# Side chains at the interface between an antibody and a copper chaperone

We start with an antibody Fv that sits against a largely helical face of a copper chaperone from Acetobacteraceae, touching it with both the heavy chain (HC) and the light chain (LC). All structures here are modelled, so every effect on binding is a prediction and not a measurement.

Target sequence: MIRFHIPNMTCGGCAKGVAATIRDADPQAEAQVDLEKREVTVERASLDAVALAEHLLRDGWHAERLGG

Starting design: VH: QVQLVQSGAEVKKPGASVKVSCKASGYTFTYYGINWMRQAPGQGLEWMGWINPENGDTKYADKFQGRVTFTLDTSISTAYMELSRLRSDDTAVYYCARQVGISRTIDYWGQGTLVTVSS VL: DVVMTQSPLSLPVTLGQPASISCRSSQSLLHEYGFNVLHWYLQKPGQSPQLLIYKVSYRFSGVPDRFSGSGSGTDFTLKISRVEAEDVGVYYCMQGGQTPLTFGQGTKLEIK

The predicted pose of the binder on its target:
């Protein structure tokens, strides 16, 4: 699984946008958002973390990969 | 580094076809969309369409529907654009470019391929 | 199709002075997730286009901070705070919200 911290994911609408970007880039992946921590966990990703982060970045989400 | 390298300039007669290649490097080819644009001499940019290298899905601008075909060879990270029944007003520089995100940001462009159609 | 209209089409600027380019769309570019899908490109003489600004106001990697973008809905602006010689070229706005992707006509910036 791949985890990101997204400092500018500040609201429920933001969370939906992040999930939409991930779903568009990687239709088989599951994104689980923790809005309080501003984190997303991506399970069953077919894209690697670099590619997911790049899709998120171009959609304006400042994704920082977390360990683990 | 992300790089898109296109095939060399072509000179064609009216009625012929041209096939332009676009070889990607520095990233995983199937993770990002490929757009094709063209630019006639002294003119602006015109979108021709898009291909998804993951599954081969295409979208063509209506103007080119029936004359343009996008294909792939994913084993060599290469996209192709073929334009048929060429006319003199198809003289242009043709670009491939990478698409990222749901916002369809086009972030890296090939160097362009000049196609000249003259009788 | 979404029509993108730029003004001015020709922009002579004195070196070191500010420049401003307007881009208007025939339809709102506000995506349902709350962002505007408007991008800016620079085509320097003899080169392919390069991304300057994506999603209205985000500078692409390596783009100097003298470039800034603003706007929403149908009305967008690119500003250069102090024009340098390397800024010469044609500027395009582009909408990514729906196909066909459409570009403005271009604004040719040149030093007078």
């Amino acid at each position: 699984m791949i985890r990101f911290h997204i400092p500018n994911m500040t609201c429920g609408g933001c969370a939906k946008g992040v999930a939409a970007t991930i779903r568009d880039a990687d239709p088989q992946a599951e994104a689980q958002v923790d809005l309080e921590k501003r984190e997303v966990t991506v399970e069953r990703a077919s894209l690697d973390a670099v590619a997911l982060a790049e899709h998120l970045l171009r959609d304006g989400w400042h994704a920082e990969r977390l360990g683990g | 580094q992300v790089q898109l390298v296109q095939s060399g300039a072509e000179v064609k007669k009216p009625g012929a076809s041209v096939k332009v290649s676009c070889k990607a490097s520095g990233y995983t080819f199937t993770y990002y969309g490929i757009n094709w644009m063209r630019q006639a001499p002294g003119q602006g940019l015109e979108w021709m369409g898009w291909i998804n290298p993951e599954n081969g899905d295409t979208k063509y601008a209506d103007k080119f529907q029936g004359r343009v075909t996008f294909t792939l060879d994913t084993s060599i990270s290469t996209a192709y654009m073929e334009l048929s029944r060429l006319r003199s007003d198809d003289t242009a520089v043709y670009y491939c470019a990478r698409q990222v995100g749901i916002s369809r940001t086009i972030d890296y462009w090939g160097q362009g391929t000049l196609v000249t159609v003259s009788s | 199709d979404v029509v993108m209209t730029q003004s001015p089409l020709s922009l002579p600027v004195t070196l070191g002075q500010p420049a401003s380019i307007s881009c208007r769309s025939s339809q709102s570019l506000l995506h349902e997730y709350g962002f505007n899908v408007l991008h800016w490109y620079l085509q320097k003489p003899g080169q392919s286009p390069q991304l300057l600004i994506y999603k209205v106001s985000y500078r692409f990697s390596g783009v100097p901070d003298r470039f800034s973008g603003s706007g929403s809905g149908t009305d967008f602006t690119l500003k250069i705070s102090r024009v340098e010689a390397e800024d010469v070229g044609v500027y395009y706005c582009m909408q990514g919200g729906q196909t066909p992707l459409t570009f403005g006509q271009g604004t040719k910036l040149e030093i007078k």

Numbering is sequential along each chain and follows no antibody scheme. In CDR-H1, HC Tyr31 rests on target Leu47 and Ala51, while HC Tyr32 lies against target Ala51, Glu54 and His55. In CDR-H3, HC Arg98 and Asp107 form salt bridges with target Glu54 and Arg58, respectively, and the backbone from HC Gly101 to Ser103 hydrogen-bonds to target His55 and Asp59.

LC Tyr33 reaches another helix at target Lys16, Gly17 and Ala20, and residues in and around CDR-L2 cover target Arg58 to Gly60. Each trial makes one replacement in the best design so far, which we call the parent.

## 1. LC Y33D

With LC Y33D, the modelled interface deteriorates sharply. The tyrosine lies across target Lys16, Gly17 and Ala20, whereas the aspartate variant cannot be placed on the target with confidence. Glycine and alanine leave a flat patch on a helix, and a short, charged side chain is probably a poor cover for it, even with a lysine nearby. We keep the tyrosine.

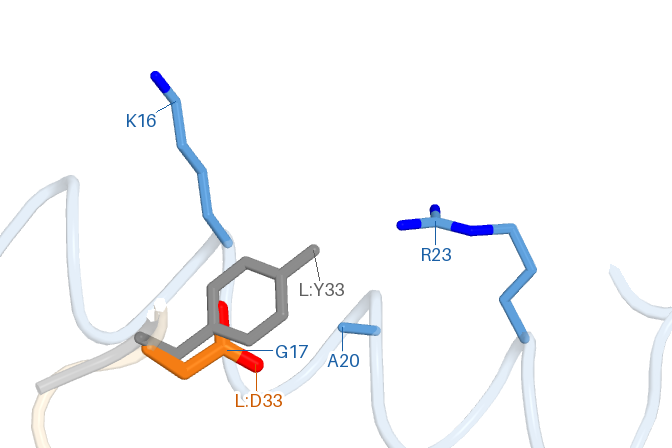
LC Y33D is laid onto the parent's pose, with the old side chain in gray, the new one in orange, and target Lys16, Gly17, Ala20 and Arg23 in blue. Dashes in these pictures mark polar contacts in a single prediction; the discussion ignores those that don't recur across predictions.

## 2. HC N52R

Predicted binding is improved by HC N52R, in CDR-H2. The asparagine has no consistent contact with the target, but arginine forms a salt bridge with target Asp24 and hydrogen-bonds to its backbone. Length and positive charge together seem to bring this acidic residue within the loop's reach. This variant becomes the parent.

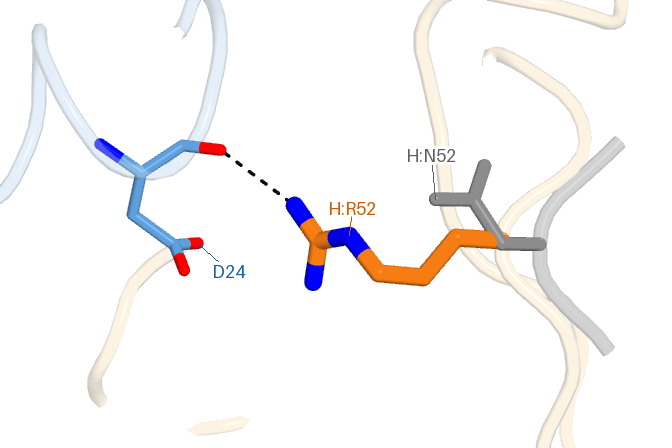
HC N52R is shown beside target Asp24.

## 3. HC R52H

At the same position, HC R52H scores below the parent. Both of the arginine's links to target Asp24 disappear. Histidine instead hydrogen-bonds to the backbone of target Ala25, and HC Glu54 gains a hydrogen bond to target Ser46. These apparently do not compensate for a shorter, mostly neutral side chain, so HC Arg52 stays.

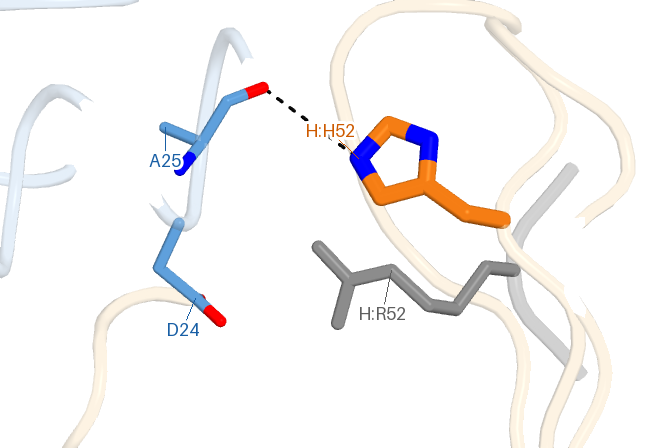
HC R52H appears with target Asp24 and Ala25.

## 4. LC Y54W

The framework replacement LC Y54W is computed to be unfavorable. Tyrosine rests against target Arg58, and tryptophan keeps that contact while adding a hydrogen bond to the same residue's backbone. The contacts alone therefore do not explain the decline, although the larger ring may be harder to accommodate. The parent is retained.

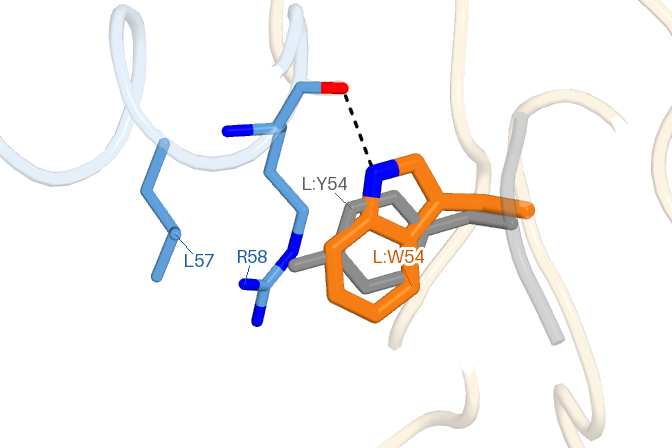
LC Y54W is drawn next to target Leu57 and Arg58.

## 5. HC Y32H

HC Y32H scores far below the parent. The tyrosine ring lies against target Ala51, Glu54 and His55, and the residue also hydrogen-bonds to that glutamate. With histidine, no reliable pose emerges, so we have no new contacts to compare. A smaller, more polar ring may be unable to reproduce the tyrosine's fit, and we do not carry it forward.

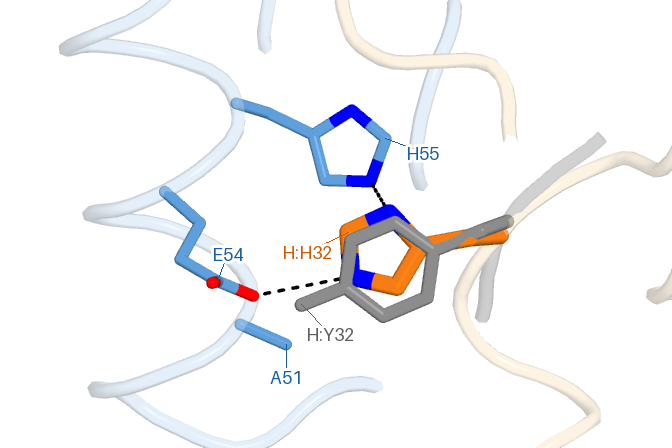
HC Y32H is seen with target Ala51, Glu54 and His55.

## 6. HC Y32S

With HC Y32S, predicted binding is reduced. Serine only grazes target His55, giving up the tyrosine's packing against target Ala51 and Glu54 along with its hydrogen bond. Both side chains carry a hydroxyl, but serine presumably holds it too close to the backbone to do the same job. The parent stands.

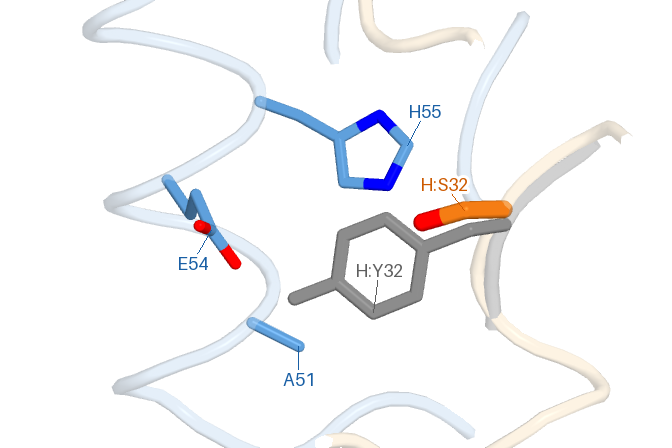
Target Ala51, Glu54 and His55 accompany HC Y32S in this view.

## 7. HC T105E

The modelled interface deteriorates with HC T105E. Like threonine, glutamate lies against target Arg58, and it adds a salt bridge there. HC Asp107 and LC Lys55 also gain contacts with that arginine.

However, the new carboxylate sits close to target Asp59, and the backbone hydrogen bond from HC Gly101 to target His55 is lost. Repulsion and a disturbed loop plausibly outweigh the gains, which reminds us that a new charge meets all of its neighbors. We keep the threonine.

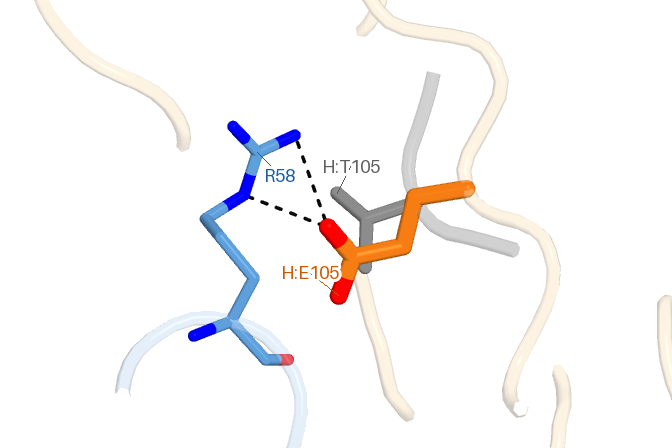
HC T105E is shown with target Arg58.

## 8. HC Y32F

HC Y32F is computed to be unfavorable. Phenylalanine preserves the packing against target Ala51, Glu54 and His55, but without a hydroxyl it loses the hydrogen bond to the glutamate. Taken with histidine and serine, this suggests that the site needs both a full-sized ring and a hydroxyl at its tip. HC Tyr32 remains.

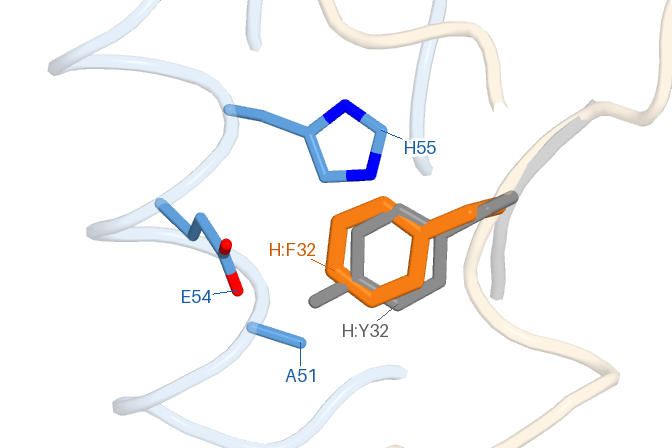
HC Y32F is drawn alongside target Ala51, Glu54 and His55.

## 9. HC S103D

Predicted binding is greatly reduced by HC S103D. In the parent, serine hydrogen-bonds to target Asp59 through both backbone and side chain, and also to the backbone of target Arg58. The variant yields no trustworthy arrangement of the complex. A likely cause is that it puts one carboxylate directly beside another, just where the loop grips the target. The replacement is dropped.

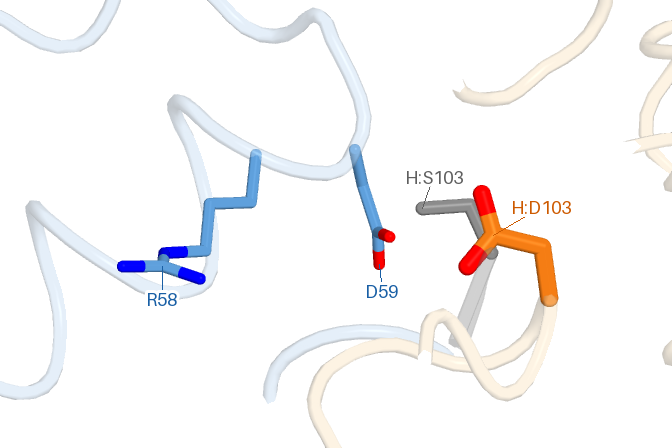
HC S103D appears beside target Arg58 and Asp59.

## 10. HC G101R

HC G101R is computed to be strongly unfavorable. Glycine brings its backbone close enough to hydrogen-bond with target His55, while the arginine variant has no dependable pose. There is probably little room for a long side chain here, or the loop may rely on a backbone shape that glycine adopts easily. Glycine stays.

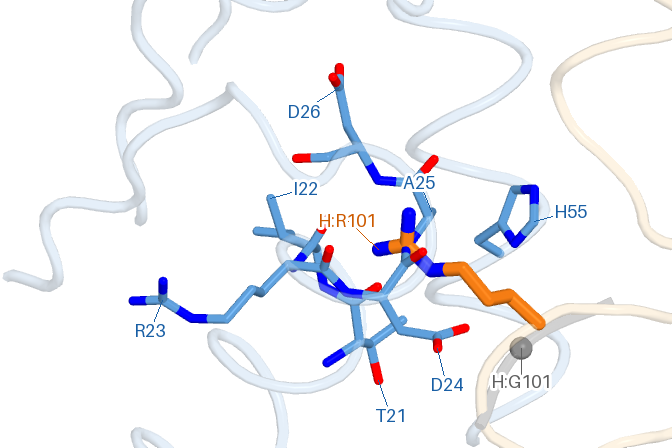
HC G101R is laid onto the parent's pose, with target Thr21 through Asp26 and His55.

## 11. LC Y54F

LC Y54F leaves predicted binding essentially unchanged. Phenylalanine rests on target Arg58 just as tyrosine does, so the hydroxyl appears dispensable. Compare HC Tyr32, where the same replacement removes a hydrogen bond and carries a predicted cost. With no clear gain, the parent keeps LC Tyr54.

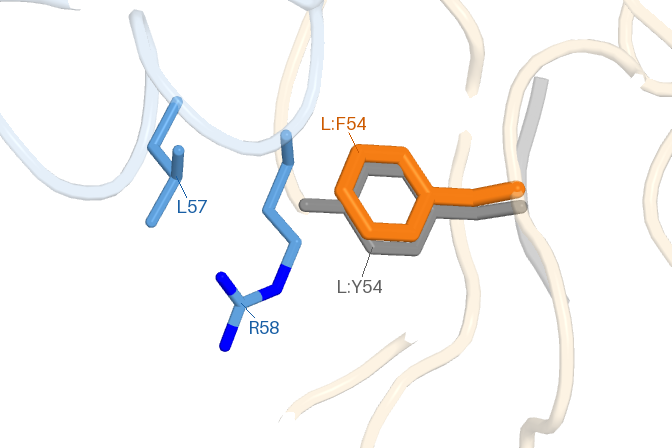
LC Y54F is seen with target Leu57 and Arg58.

## 12. LC Y33N

LC Y33N scores below the parent. Where tyrosine spans target Lys16, Gly17 and Ala20, asparagine touches only the glycine. Both small polar replacements at this position thus fall short, consistent with a broad ring being useful for covering this stretch of helix. The tyrosine is retained.

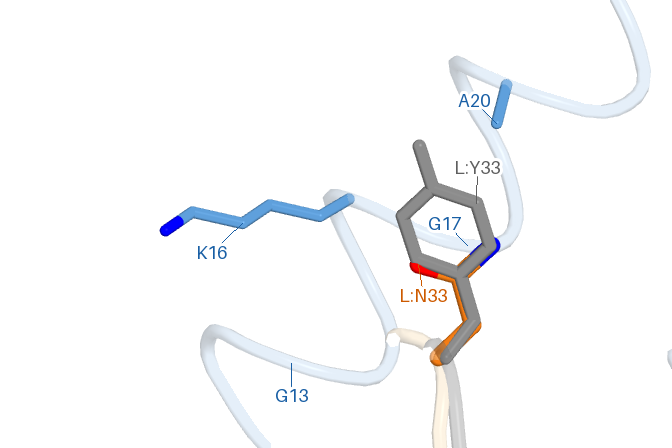
LC Y33N is shown with target Gly13, Lys16, Gly17 and Ala20.

## 13. HC I102L

The modelled interface improves with HC I102L. Isoleucine and leucine both sit against target Ala20 and Asp24, and both make a backbone hydrogen bond to target Asp59, so the contacts do not account for the gain. Leucine branches one carbon farther from the backbone, which might let it settle more comfortably. This variant, which also carries HC Arg52, is now the parent.

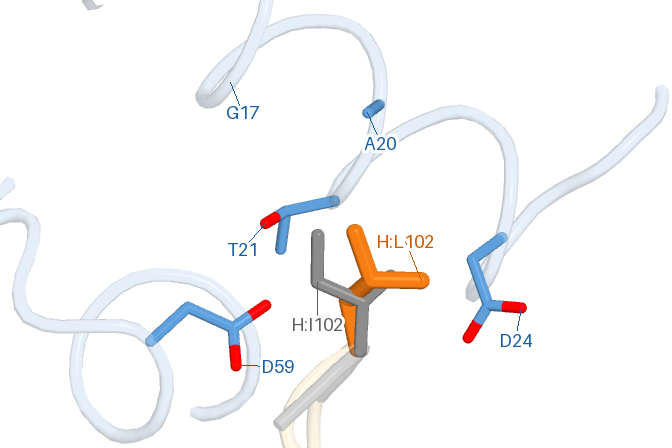
HC I102L is drawn with target Gly17, Ala20, Thr21, Asp24 and Asp59.

## 14. HC E54L

HC E54L, in CDR-H2, scores far above the parent. The glutamate only brushes target Asp24, Ala25 and Pro27, whereas leucine nestles against target Asp26, Ser46 and Leu47. The benefit plausibly comes from adding nonpolar packing while removing a negative charge near two target aspartates.

Other contacts shift too. HC Arg52 loses its salt bridge with target Asp24 but now leans on target Pro27. LC Phe60 loses contact with target Arg58, whose backbone gains a hydrogen bond from LC Lys55. We carry the leucine forward in the new parent.

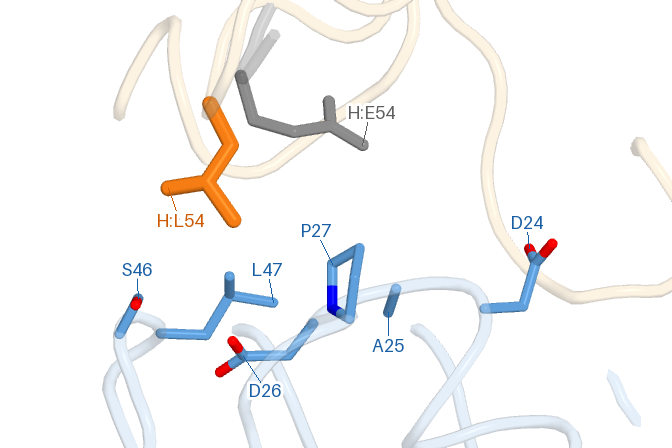
HC E54L appears with target Asp24 through Pro27, Ser46 and Leu47.

## 15. HC S103G

With HC S103G, the design scores about level with the parent. Glycine keeps the backbone hydrogen bond to target Asp59 but loses the side-chain one, and LC Lys55 lets go of the backbone of target Arg58. The serine hydroxyl therefore seems to contribute little, which suggests that the trouble with aspartate lies in what it adds. The parent keeps its serine.

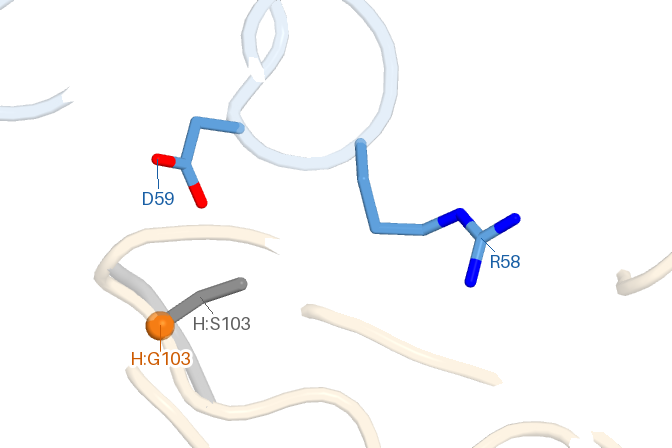
HC S103G is shown next to target Arg58 and Asp59.

## 16. LC F35W

Predicted binding is about the same after LC F35W. Phenylalanine touches target Asp59. Tryptophan does too, adding a hydrogen bond to that residue's backbone and a contact with target Trp61. Why these additions bring no clear benefit is not evident from the contacts, and the replacement is not adopted.

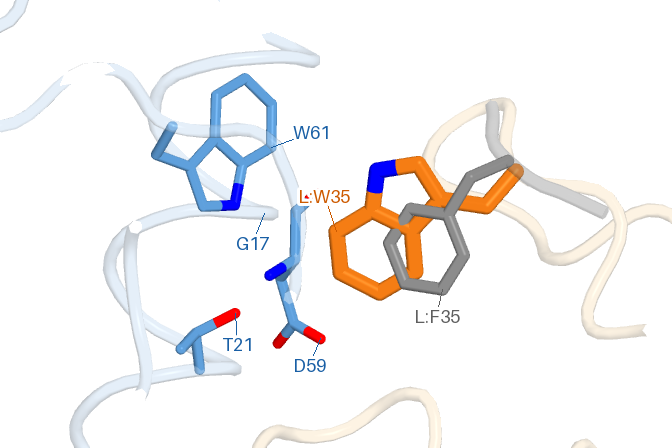
LC F35W is drawn with target Gly17, Thr21, Asp59 and Trp61.

## The final design

The best design of the series carries HC N52R, E54L and I102L, with the light chain unchanged. It scores far above the starting design, and its interface is modelled with confidence.

Final sequence: VH: QVQLVQSGAEVKKPGASVKVSCKASGYTFTYYGINWMRQAPGQGLEWMGWIRPLNGDTKYADKFQGRVTFTLDTSISTAYMELSRLRSDDTAVYYCARQVGLSRTIDYWGQGTLVTVSS VL: DVVMTQSPLSLPVTLGQPASISCRSSQSLLHEYGFNVLHWYLQKPGQSPQLLIYKVSYRFSGVPDRFSGSGSGTDFTLKISRVEAEDVGVYYCMQGGQTPLTFGQGTKLEIK

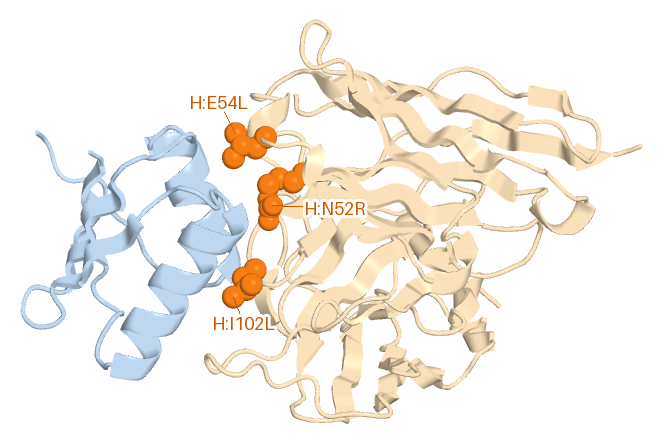
The whole final complex is shown with the target in pale blue, the binder in pale orange, and the side chains that differ from the start as orange spheres.

## What this target wants from a binder

The predictions favor a close fit to the target helix bearing Glu54, His55, Arg58 and Asp59. HC Tyr32 appears to need both its ring and its hydroxyl. CDR-H3 holds on through backbone hydrogen bonds, and among the residues tried it does best with glycine at HC 101, leucine at HC 102, and serine or glycine at HC 103. HC Tyr31, Arg98, Val100 and Asp107 and LC Lys55 also contact this helix, though no trial tests them.

Around that core, the models prefer a long, positive arginine at HC 52, reaching target Asp24, and a nonpolar leucine at HC 54, against target Asp26, Ser46 and Leu47. On the light chain, they favor tyrosine at LC 33 to cover target Gly17 and Ala20, and either tyrosine or phenylalanine at LC 54 against target Arg58. LC 35 accepts phenylalanine or tryptophan.

They disfavor acidic side chains near the target's aspartates, at HC 54, 103 and 105, as well as small polar residues in place of HC Tyr32 or LC Tyr33. They also argue against histidine at HC 52, arginine at HC 101 and tryptophan at LC 54. An extra hydrogen bond or salt bridge does not by itself improve predicted binding: the whole side chain has to suit the shape and charge of its surroundings.